Mutational analysis of a nanobody designed against a YlxP-like protein

The starting design is a 113-residue nanobody (VHH) modelled against a YlxP-like protein from Thermosipho, or possibly one domain of it. The structures and effects described here are computed predictions that have not been verified by experiment.

Target: MPVSFLEVDIRLFGVFSLKEKRSIVKRLLNDIRKKYNVSIIEYENQNSKELMTIGISFVSLNKSSAFRTQESIIEYLERNFSVENVYKEVYD

Starting design: QVQLVESGGGLVQPGRSLRLSCAASGYAVSEWLTAWYRQAPGKQRELVASINAIDLIYYADSVKGRFTISRDNGKNTVYLQMNSLKPEDTAVYYCNVGQGLYWGQGTQVTVSS

Modelled complex:
Amino acid sequence: MPVSFLEVDIRLFGVFSLKEKRSIVKRLLNDIRKKYNVSIIEYENQNSKELMTIGISFVSLNKSSAFRTQESIIEYLERNFSVENVYKEVYD
Amino acid sequence: QVQLVESGGGLVQPGRSLRLSCAASGYAVSEWLTAWYRQAPGKQRELVASINAIDLIYYADSVKGRFTISRDNGKNTVYLQMNSLKPEDTAVYYCNVGQGLYWGQGTQVTVSS
């Protein structure tokens, strides 16, 4: 049973308070949870207005579906944010 | 397959308002960042505003406080409300998706006495 882990660094622009940053993070986490069956948190940089680091994990039936879901999530983030770094793993 | 059609441009006096529309097909404005750019004569195309799937919004400093970007998911359309227009806002305004991959034809905005 493949288990996927993603770590994604996103650069934020025009965010002037941590309250605003946390609202953005909350909306993103909720949006991803609606679209994908995943566990997702802000993994690092919780005190940064300029950067968020999102950790995502999920299980899949096989490696082929794991890679497809990984790429779908990454593409969605890249379509909507300035993604600076992506780390991905599959544990089988 | 992706099509972007801008409308709402025109000639207006300084201090007046215009509302631009970007009608999109071939993608969902609810799932992709959509941006407004503008190009004045003799200048490079510049980013004016953008909105993404979670309503994260960017404005260029030159328009902040005067322009408002919004979207209507039901009509698959993104808007740019332009208030307090200045002669410096005179340009062709373009809608864009895919970080320059797909562009509309543009709509002319002219601010002049």

Numbering is sequential along each chain rather than following an antibody scheme. In CDR1, the backbones of Glu31 and Leu33 hydrogen-bond to target Asn80. Leu33 also rests against that residue and pairs backbone to backbone with target Arg79, on which Trp32 packs. In CDR2, Asn52 and Ala53 hydrogen-bond to Asn80, and Ala53 touches target Tyr76. Ile54 lies among target Arg27, Leu28, Asp31 and Phe81, its backbone bonded to Arg27, while Leu56 covers target Ile24 and Phe81. Each mutant is made from, and compared with, the baseline, meaning the best design up to that point.

(1) Binding to the target under I54E/L56D is predicted to be severely impaired. The model finds no reliable pose, so there are no new contacts to inspect. Both CDR2 side chains originally lie on a largely nonpolar surface that includes target Ile24, Leu28 and Phe81. Stripping water from carboxylates to bury them there would be costly, although the harm cannot be assigned to either mutation alone.

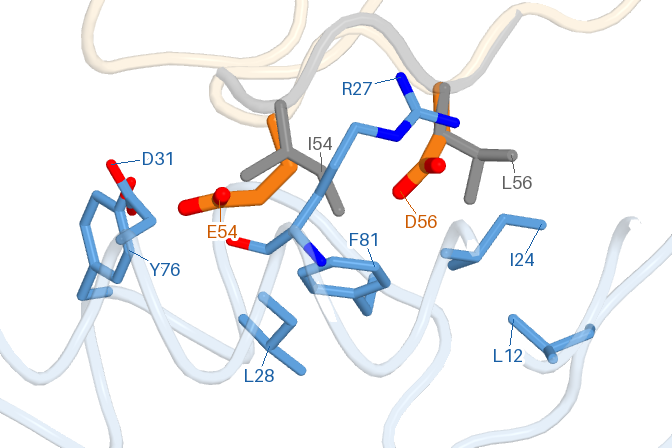
I54E/L56D laid onto the baseline pose near target Ile24, Arg27, Leu28 and Phe81, with old side chains gray, new ones orange and target residues blue. The close-ups each come from a single predicted structure, whose polar contacts are dashed; some don't hold up in repeat predictions, and the text doesn't count them.

(2) The L33W/I54M variant's predicted affinity sinks far below the baseline, and its placement is uncertain. Both replacements are hydrophobic, so nonpolar character alone seems insufficient. A bulky indole at position 33 could disturb the backbone pairing with target Arg79, and flexible methionine may fit against target Leu28 and Phe81 less well than branched isoleucine. Either or both could be responsible.

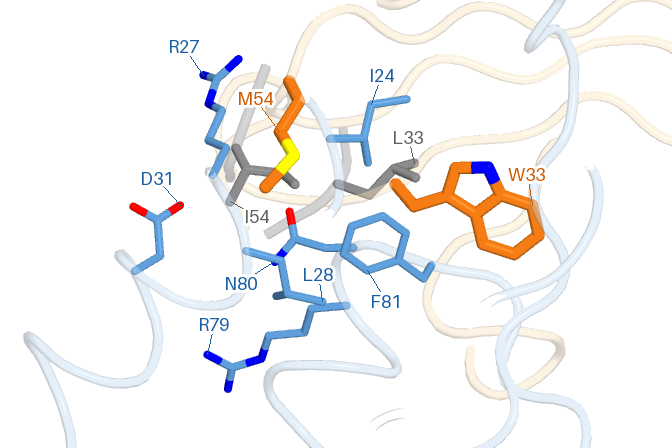
L33W/I54M with target Arg27, Leu28, Arg79, Asn80 and Phe81.

(3) When L33E/L56Y is introduced into the baseline, predicted binding improves. Glu33 gives up leucine's packing on target Asn80 but keeps the backbone bonds to Arg79 and Asn80. Tyr56 retains the contacts with target Ile24 and Phe81, reaches Leu12, and hydrogen-bonds to the backbone of Phe13. Binder Tyr58 now packs on Phe13 too. Tyrosine plausibly suits this site because its ring covers nonpolar surface while its hydroxyl can meet an exposed backbone, but the mutations are not tested separately. Both are carried forward.

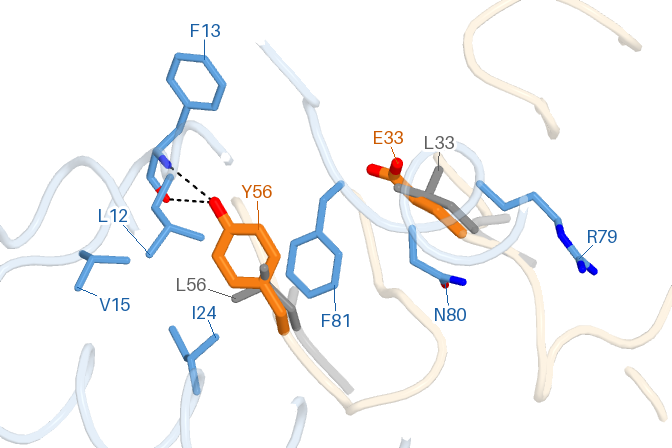
L33E/L56Y with target Leu12, Phe13, Ile24, Arg79, Asn80 and Phe81.

(4) E31D/I54F appears, in the model, to hurt binding. Asp31 of the binder keeps the backbone bond to target Asn80. Phe54 keeps most of isoleucine's neighbors but trades target Ile24, which Ile54 touches in this baseline, for Tyr76 and Asn80. Elsewhere, binder Glu33, Asp55 and Gly98 gain contacts, while Gln99 loses a hydrogen bond to the backbone of target Phe81. The larger ring may shift the binder slightly, but the contacts do not clearly explain the decline.

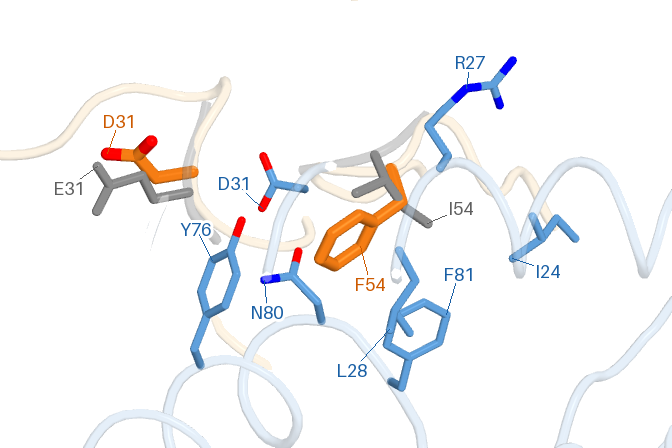
E31D/I54F with target Ile24, Arg27, Leu28, Tyr76, Asn80 and Phe81.

(5) Binding under E31R is expected to be strongly impaired, and no dependable pose emerges. Binder Glu31 contacts target Asn80 through its backbone, which arginine could in principle also do. The cause may therefore be the charge reversal, which puts a long, positive side chain near target Arg79.

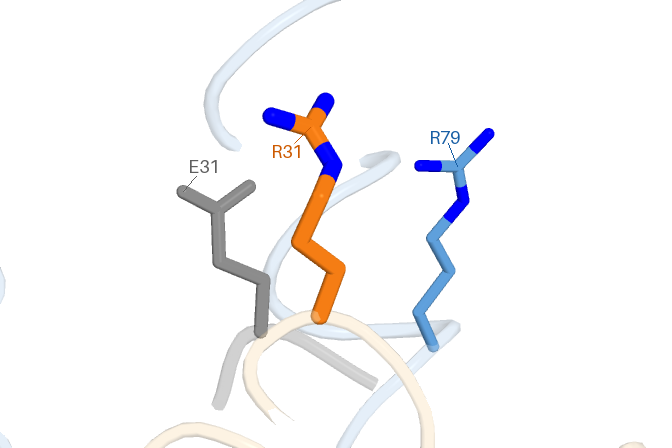
E31R with target Arg79.

(6) The W32Y/E33F variant's computed affinity falls well below the baseline. The model cannot place it with confidence. These CDR1 positions normally supply both the packing on target Arg79 and the backbone pairing with it. As with the earlier tryptophan, an aromatic ring at position 33 may crowd that pairing, though this mutant alone cannot exclude an effect of Tyr32.

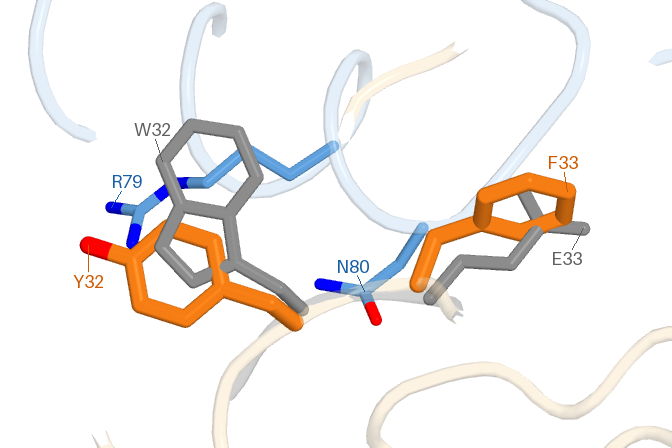
W32Y/E33F laid onto the baseline pose beside target Arg79 and Asn80.

(7) When A53G is introduced, predicted binding declines sharply and the pose becomes unreliable. Ala53 packs on target Tyr76 and bonds through its backbone to Asn80. Glycine removes the methyl group and allows the backbone more freedom, so it probably both leaves a gap and loosens CDR2.

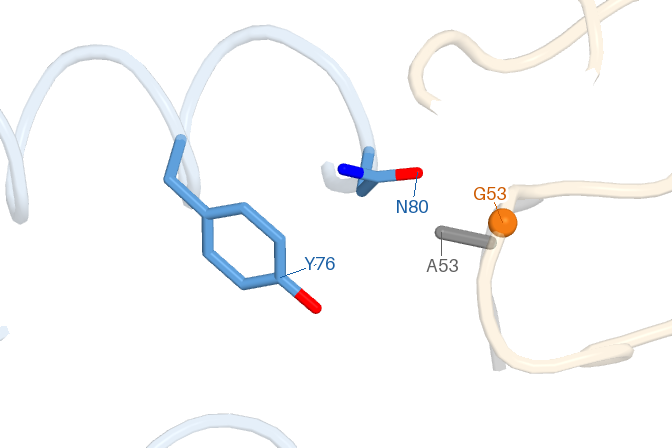
A53G with target Tyr76 and Asn80.

(8) A first look at I54Q suggests a large loss of predicted binding. No convincing complex is obtained. Ile54 sits among target Ile24, Arg27, Leu28, Asp31 and Phe81, where a glutamine amide would probably be partly buried without adequate hydrogen-bond partners. This single mutation shows that the position is sensitive even when no charge is added.

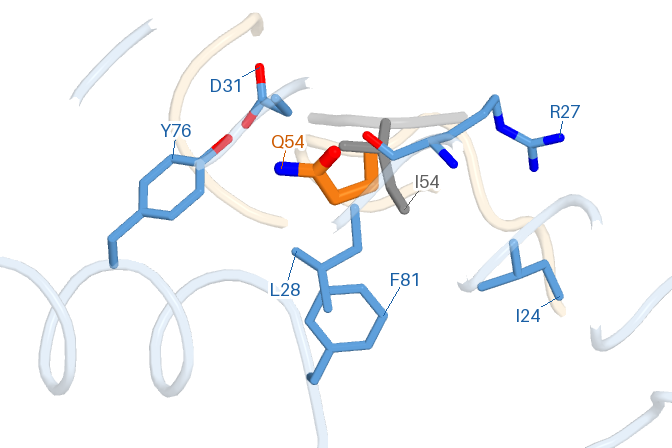
I54Q laid onto the baseline pose among target Ile24, Arg27, Leu28, Asp31 and Phe81.

(9) Binding under W32Y is predicted to be preserved. Tyr32 packs on target Arg79 as tryptophan does, consistent with either ring offering a flat face to the arginine side chain. This points to E33F, alone or in combination, as the source of the loss in mutant 6. With no clear gain, the baseline keeps Trp32.

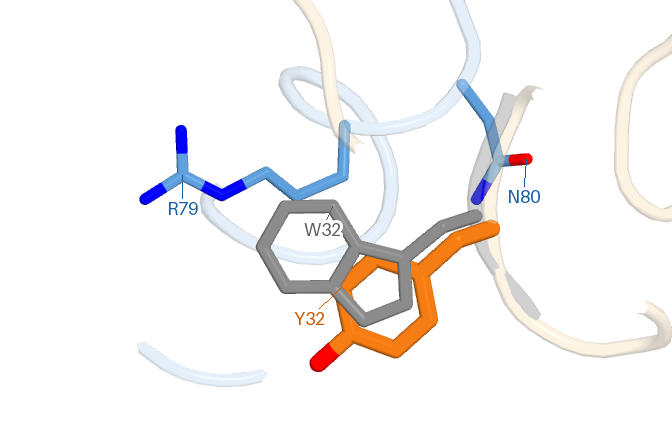
W32Y with target Arg79 and Asn80.

(10) The A53V variant's modelled affinity rises above the baseline. Val53 keeps the packing on target Tyr76 and the backbone bond to Asn80, and now packs on Asn80 as well. Binder Glu33 also settles against Asn80. In CDR3, Gly98 gains a backbone bond to target Arg79, and Gln99 packs on Arg79 while losing its bond to Phe81. Taken with the glycine result, this suggests a small space that valine fills better than alanine. A53V joins the baseline.

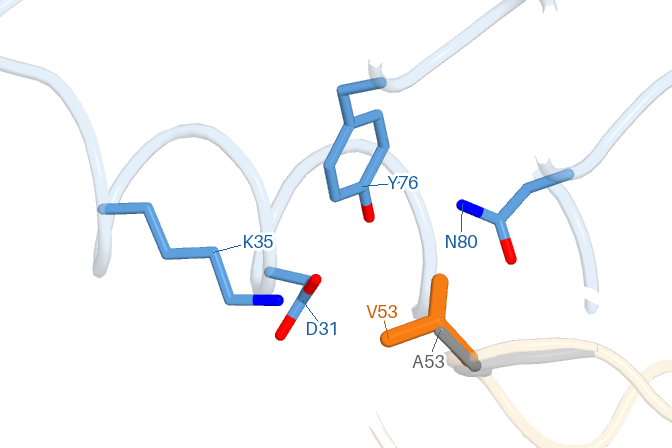
A53V with target Asp31, Lys35, Tyr76 and Asn80.

(11) When E31R/N52R is introduced, computed binding drops steeply, leaving no trustworthy pose. Asn52 normally packs on target Asn80 and hydrogen-bonds to its backbone, a close fit that arginine would struggle to reproduce. However, E31R was already strongly unfavorable on the previous baseline, so the effect of N52R remains unresolved.

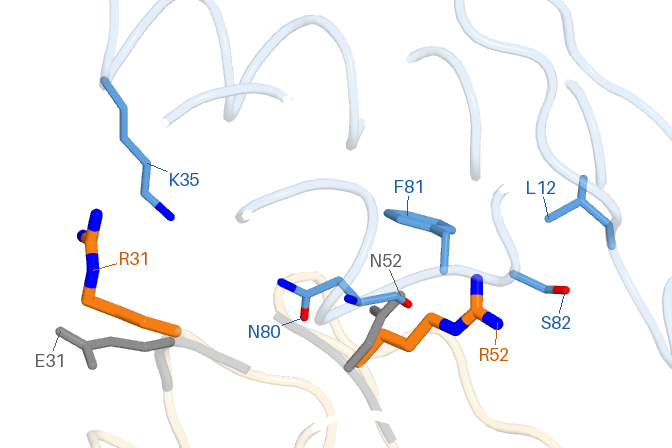
E31R/N52R laid onto the baseline pose near target Lys35, Asn80, Phe81 and Ser82.

(12) I54V seems, by prediction, to hurt binding badly. The model no longer settles on a pose. Valine retains isoleucine's branching and nonpolar character and is only one carbon smaller, which may leave a void against target Ile24, Leu28 and Phe81. Together with the earlier mutants at position 54, this suggests a requirement for shape as well as hydrophobicity.

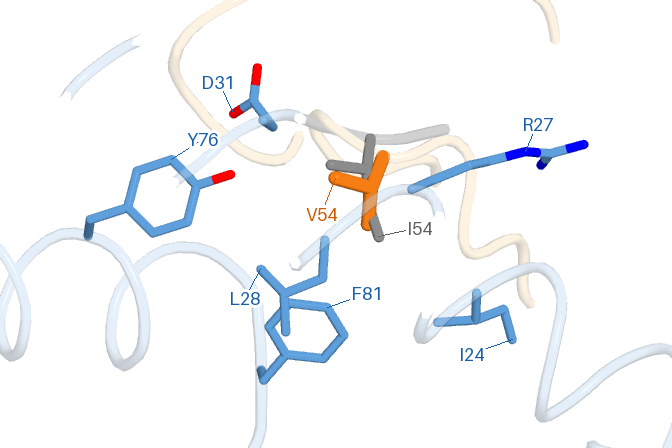
I54V with target Ile24, Arg27, Leu28, Asp31 and Phe81.

(13) Binding under Y58F is expected to be essentially unchanged. Phe58 in CDR2 packs on target Phe13 and Gly14 just as Tyr58 does, although binder Glu33 loses its packing on Asn80. The ring appears to provide the contact, with little contribution from the hydroxyl. Tyr58 is retained.

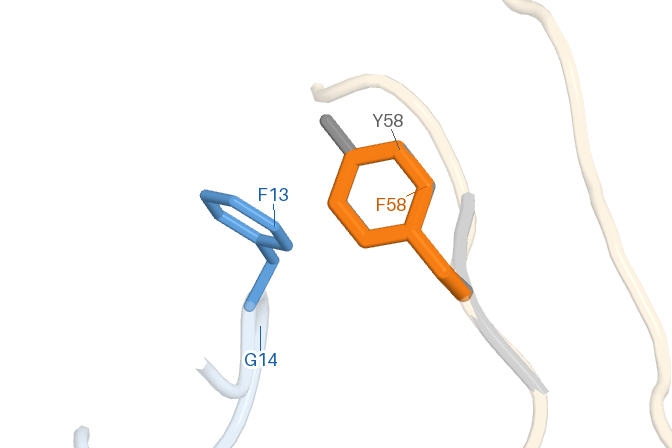
Y58F with target Phe13 and Gly14.

(14) The Q99P variant's predicted affinity lies far below the baseline. Gln99 packs on target Arg79, whereas Pro99 only grazes Glu78 and Arg79. The disturbance extends to CDR1, where Glu31 loses its backbone bond to target Asn80, and Glu33 loses both its pairing with Arg79 and its packing on Asn80. Proline's constrained backbone probably reshapes CDR3 enough to unseat the neighboring loop.

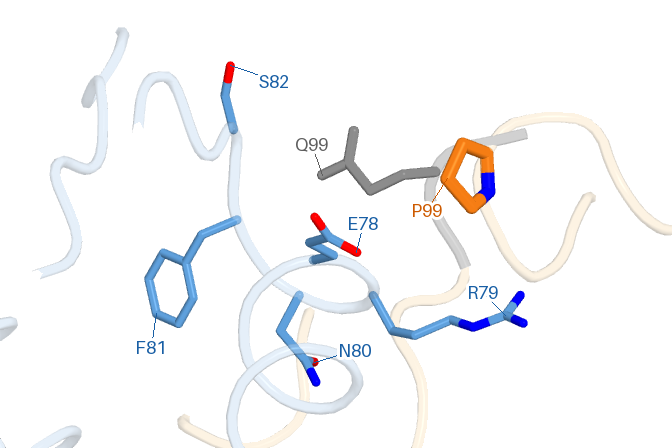
Q99P with target Glu78, Arg79, Asn80, Phe81 and Ser82.

(15) When N52D is introduced, modelled binding declines greatly and the binder has no well-defined position. Aspartate is almost the same size as asparagine, but its carboxylate cannot donate a hydrogen bond. If Asn52 donates to the backbone carbonyl of target Asn80, the mutation would replace that bond with an unfavorable approach between oxygens.

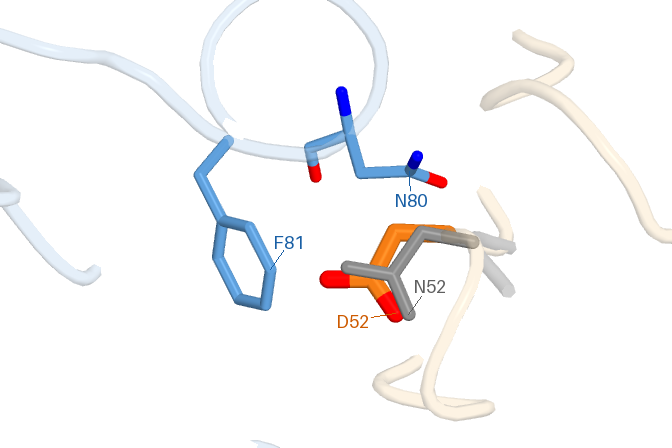
N52D laid onto the baseline pose beside target Asn80 and Phe81.

(16) Q99R looks likely, in the model, to help binding. Where glutamine packs only on target Arg79, Arg99 extends along Arg79, Asn80, Phe81 and Ser82 and hydrogen-bonds to the Phe81 backbone. Binder Glu33 loses its packing on Asn80, evidently at little cost. No salt bridge appears, so the benefit probably comes from arginine's reach and hydrogen-bond donors. Q99R is carried forward.

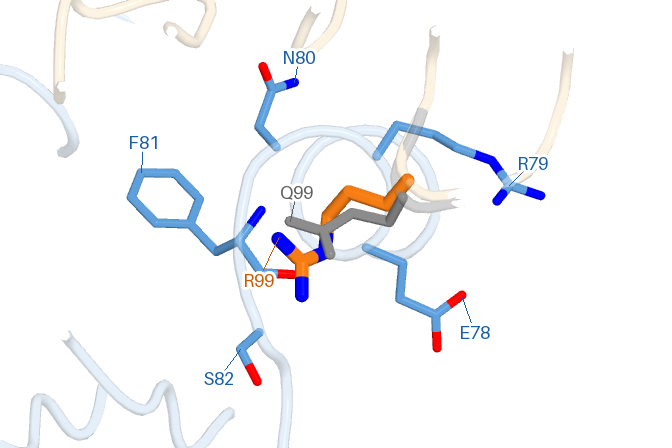
Q99R with target Glu78, Arg79, Asn80, Phe81 and Ser82.

(17) Binding under W32N/L101N is predicted to stay about level. Asn32 replaces tryptophan's packing on target Arg79 with a hydrogen bond to it, while Asn101 in CDR3 does not maintain leucine's contact with that residue. Binder Glu31 gains a salt bridge to target Lys35, and Gly98 loses its backbone bond to Arg79. These gains and losses may offset one another. Neither mutation is adopted.

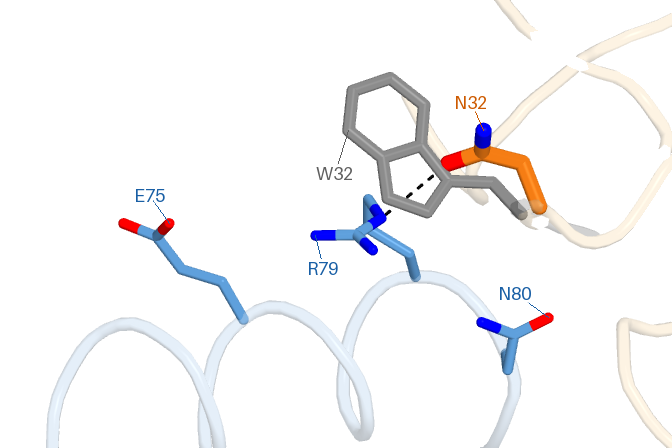
W32N with target Glu75, Arg79 and Asn80.

(18) The G98P variant's expected affinity sinks far beneath the baseline. Pro98 packs on target Arg79 but lacks glycine's backbone bond to it. Binder Glu31 also loses its bond to target Asn80, Glu33 its pairing with Arg79, and Arg99 its packing on Asn80. Proline has no amide hydrogen and little conformational freedom, and the resemblance to Q99P suggests that CDR3 geometry supports the CDR1 contacts.

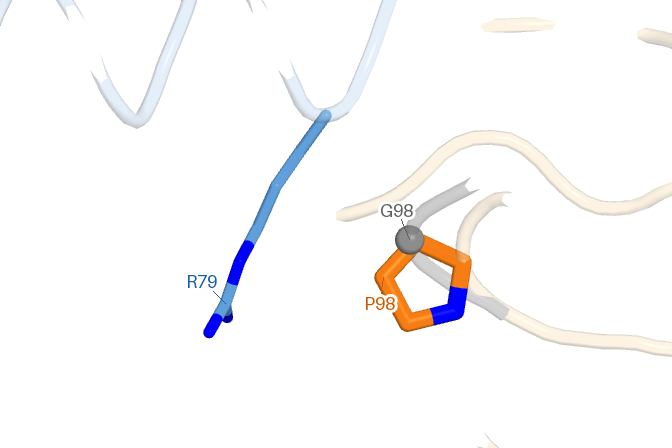
G98P with target Arg79.

The best design overall is mutant 16, which carries L33E/A53V/L56Y/Q99R. It is predicted to bind far better than the starting design, and its interface is modelled with confidence.

Final design: QVQLVESGGGLVQPGRSLRLSCAASGYAVSEWETAWYRQAPGKQRELVASINVIDYIYYADSVKGRFTISRDNGKNTVYLQMNSLKPEDTAVYYCNVGRGLYWGQGTQVTVSS

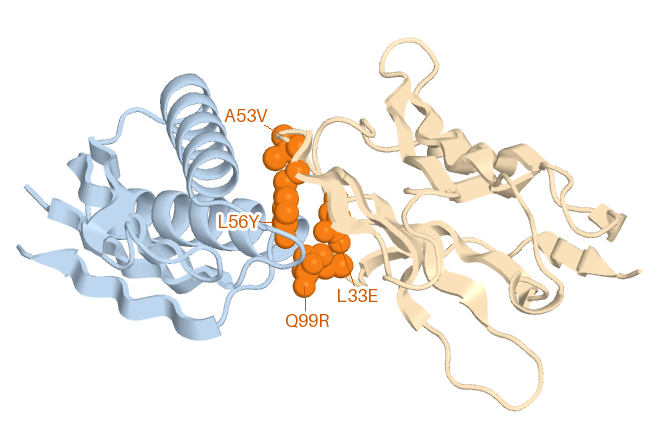
The final complex, with the target pale blue, the binder pale orange and the side chains that differ from the start shown as orange spheres.

The predictions favor a binder that grips target Arg79 and Asn80, at the end of a helix, through the backbone at positions 31, 33, 53 and 98 and the amide of Asn52. Beside this anchor, they favor close nonpolar packing: valine at 53 against target Tyr76, isoleucine at 54 among Ile24, Leu28 and Phe81, and tyrosine at 56, introduced together with Glu33, reaching Leu12 and Phe13. Position 58 accepts either tyrosine or phenylalanine, and a long hydrogen-bond donor, arginine, is preferred at 99. Positions 32 and 101 appear more forgiving.

The predictions disfavor arginine at 31, aspartate at 52, glycine at 53, proline at 98 or 99, and even the conservative change to valine at 54. Aromatic residues at 33 and carboxylates on the nonpolar patch also look best avoided, although that evidence comes only from double mutants.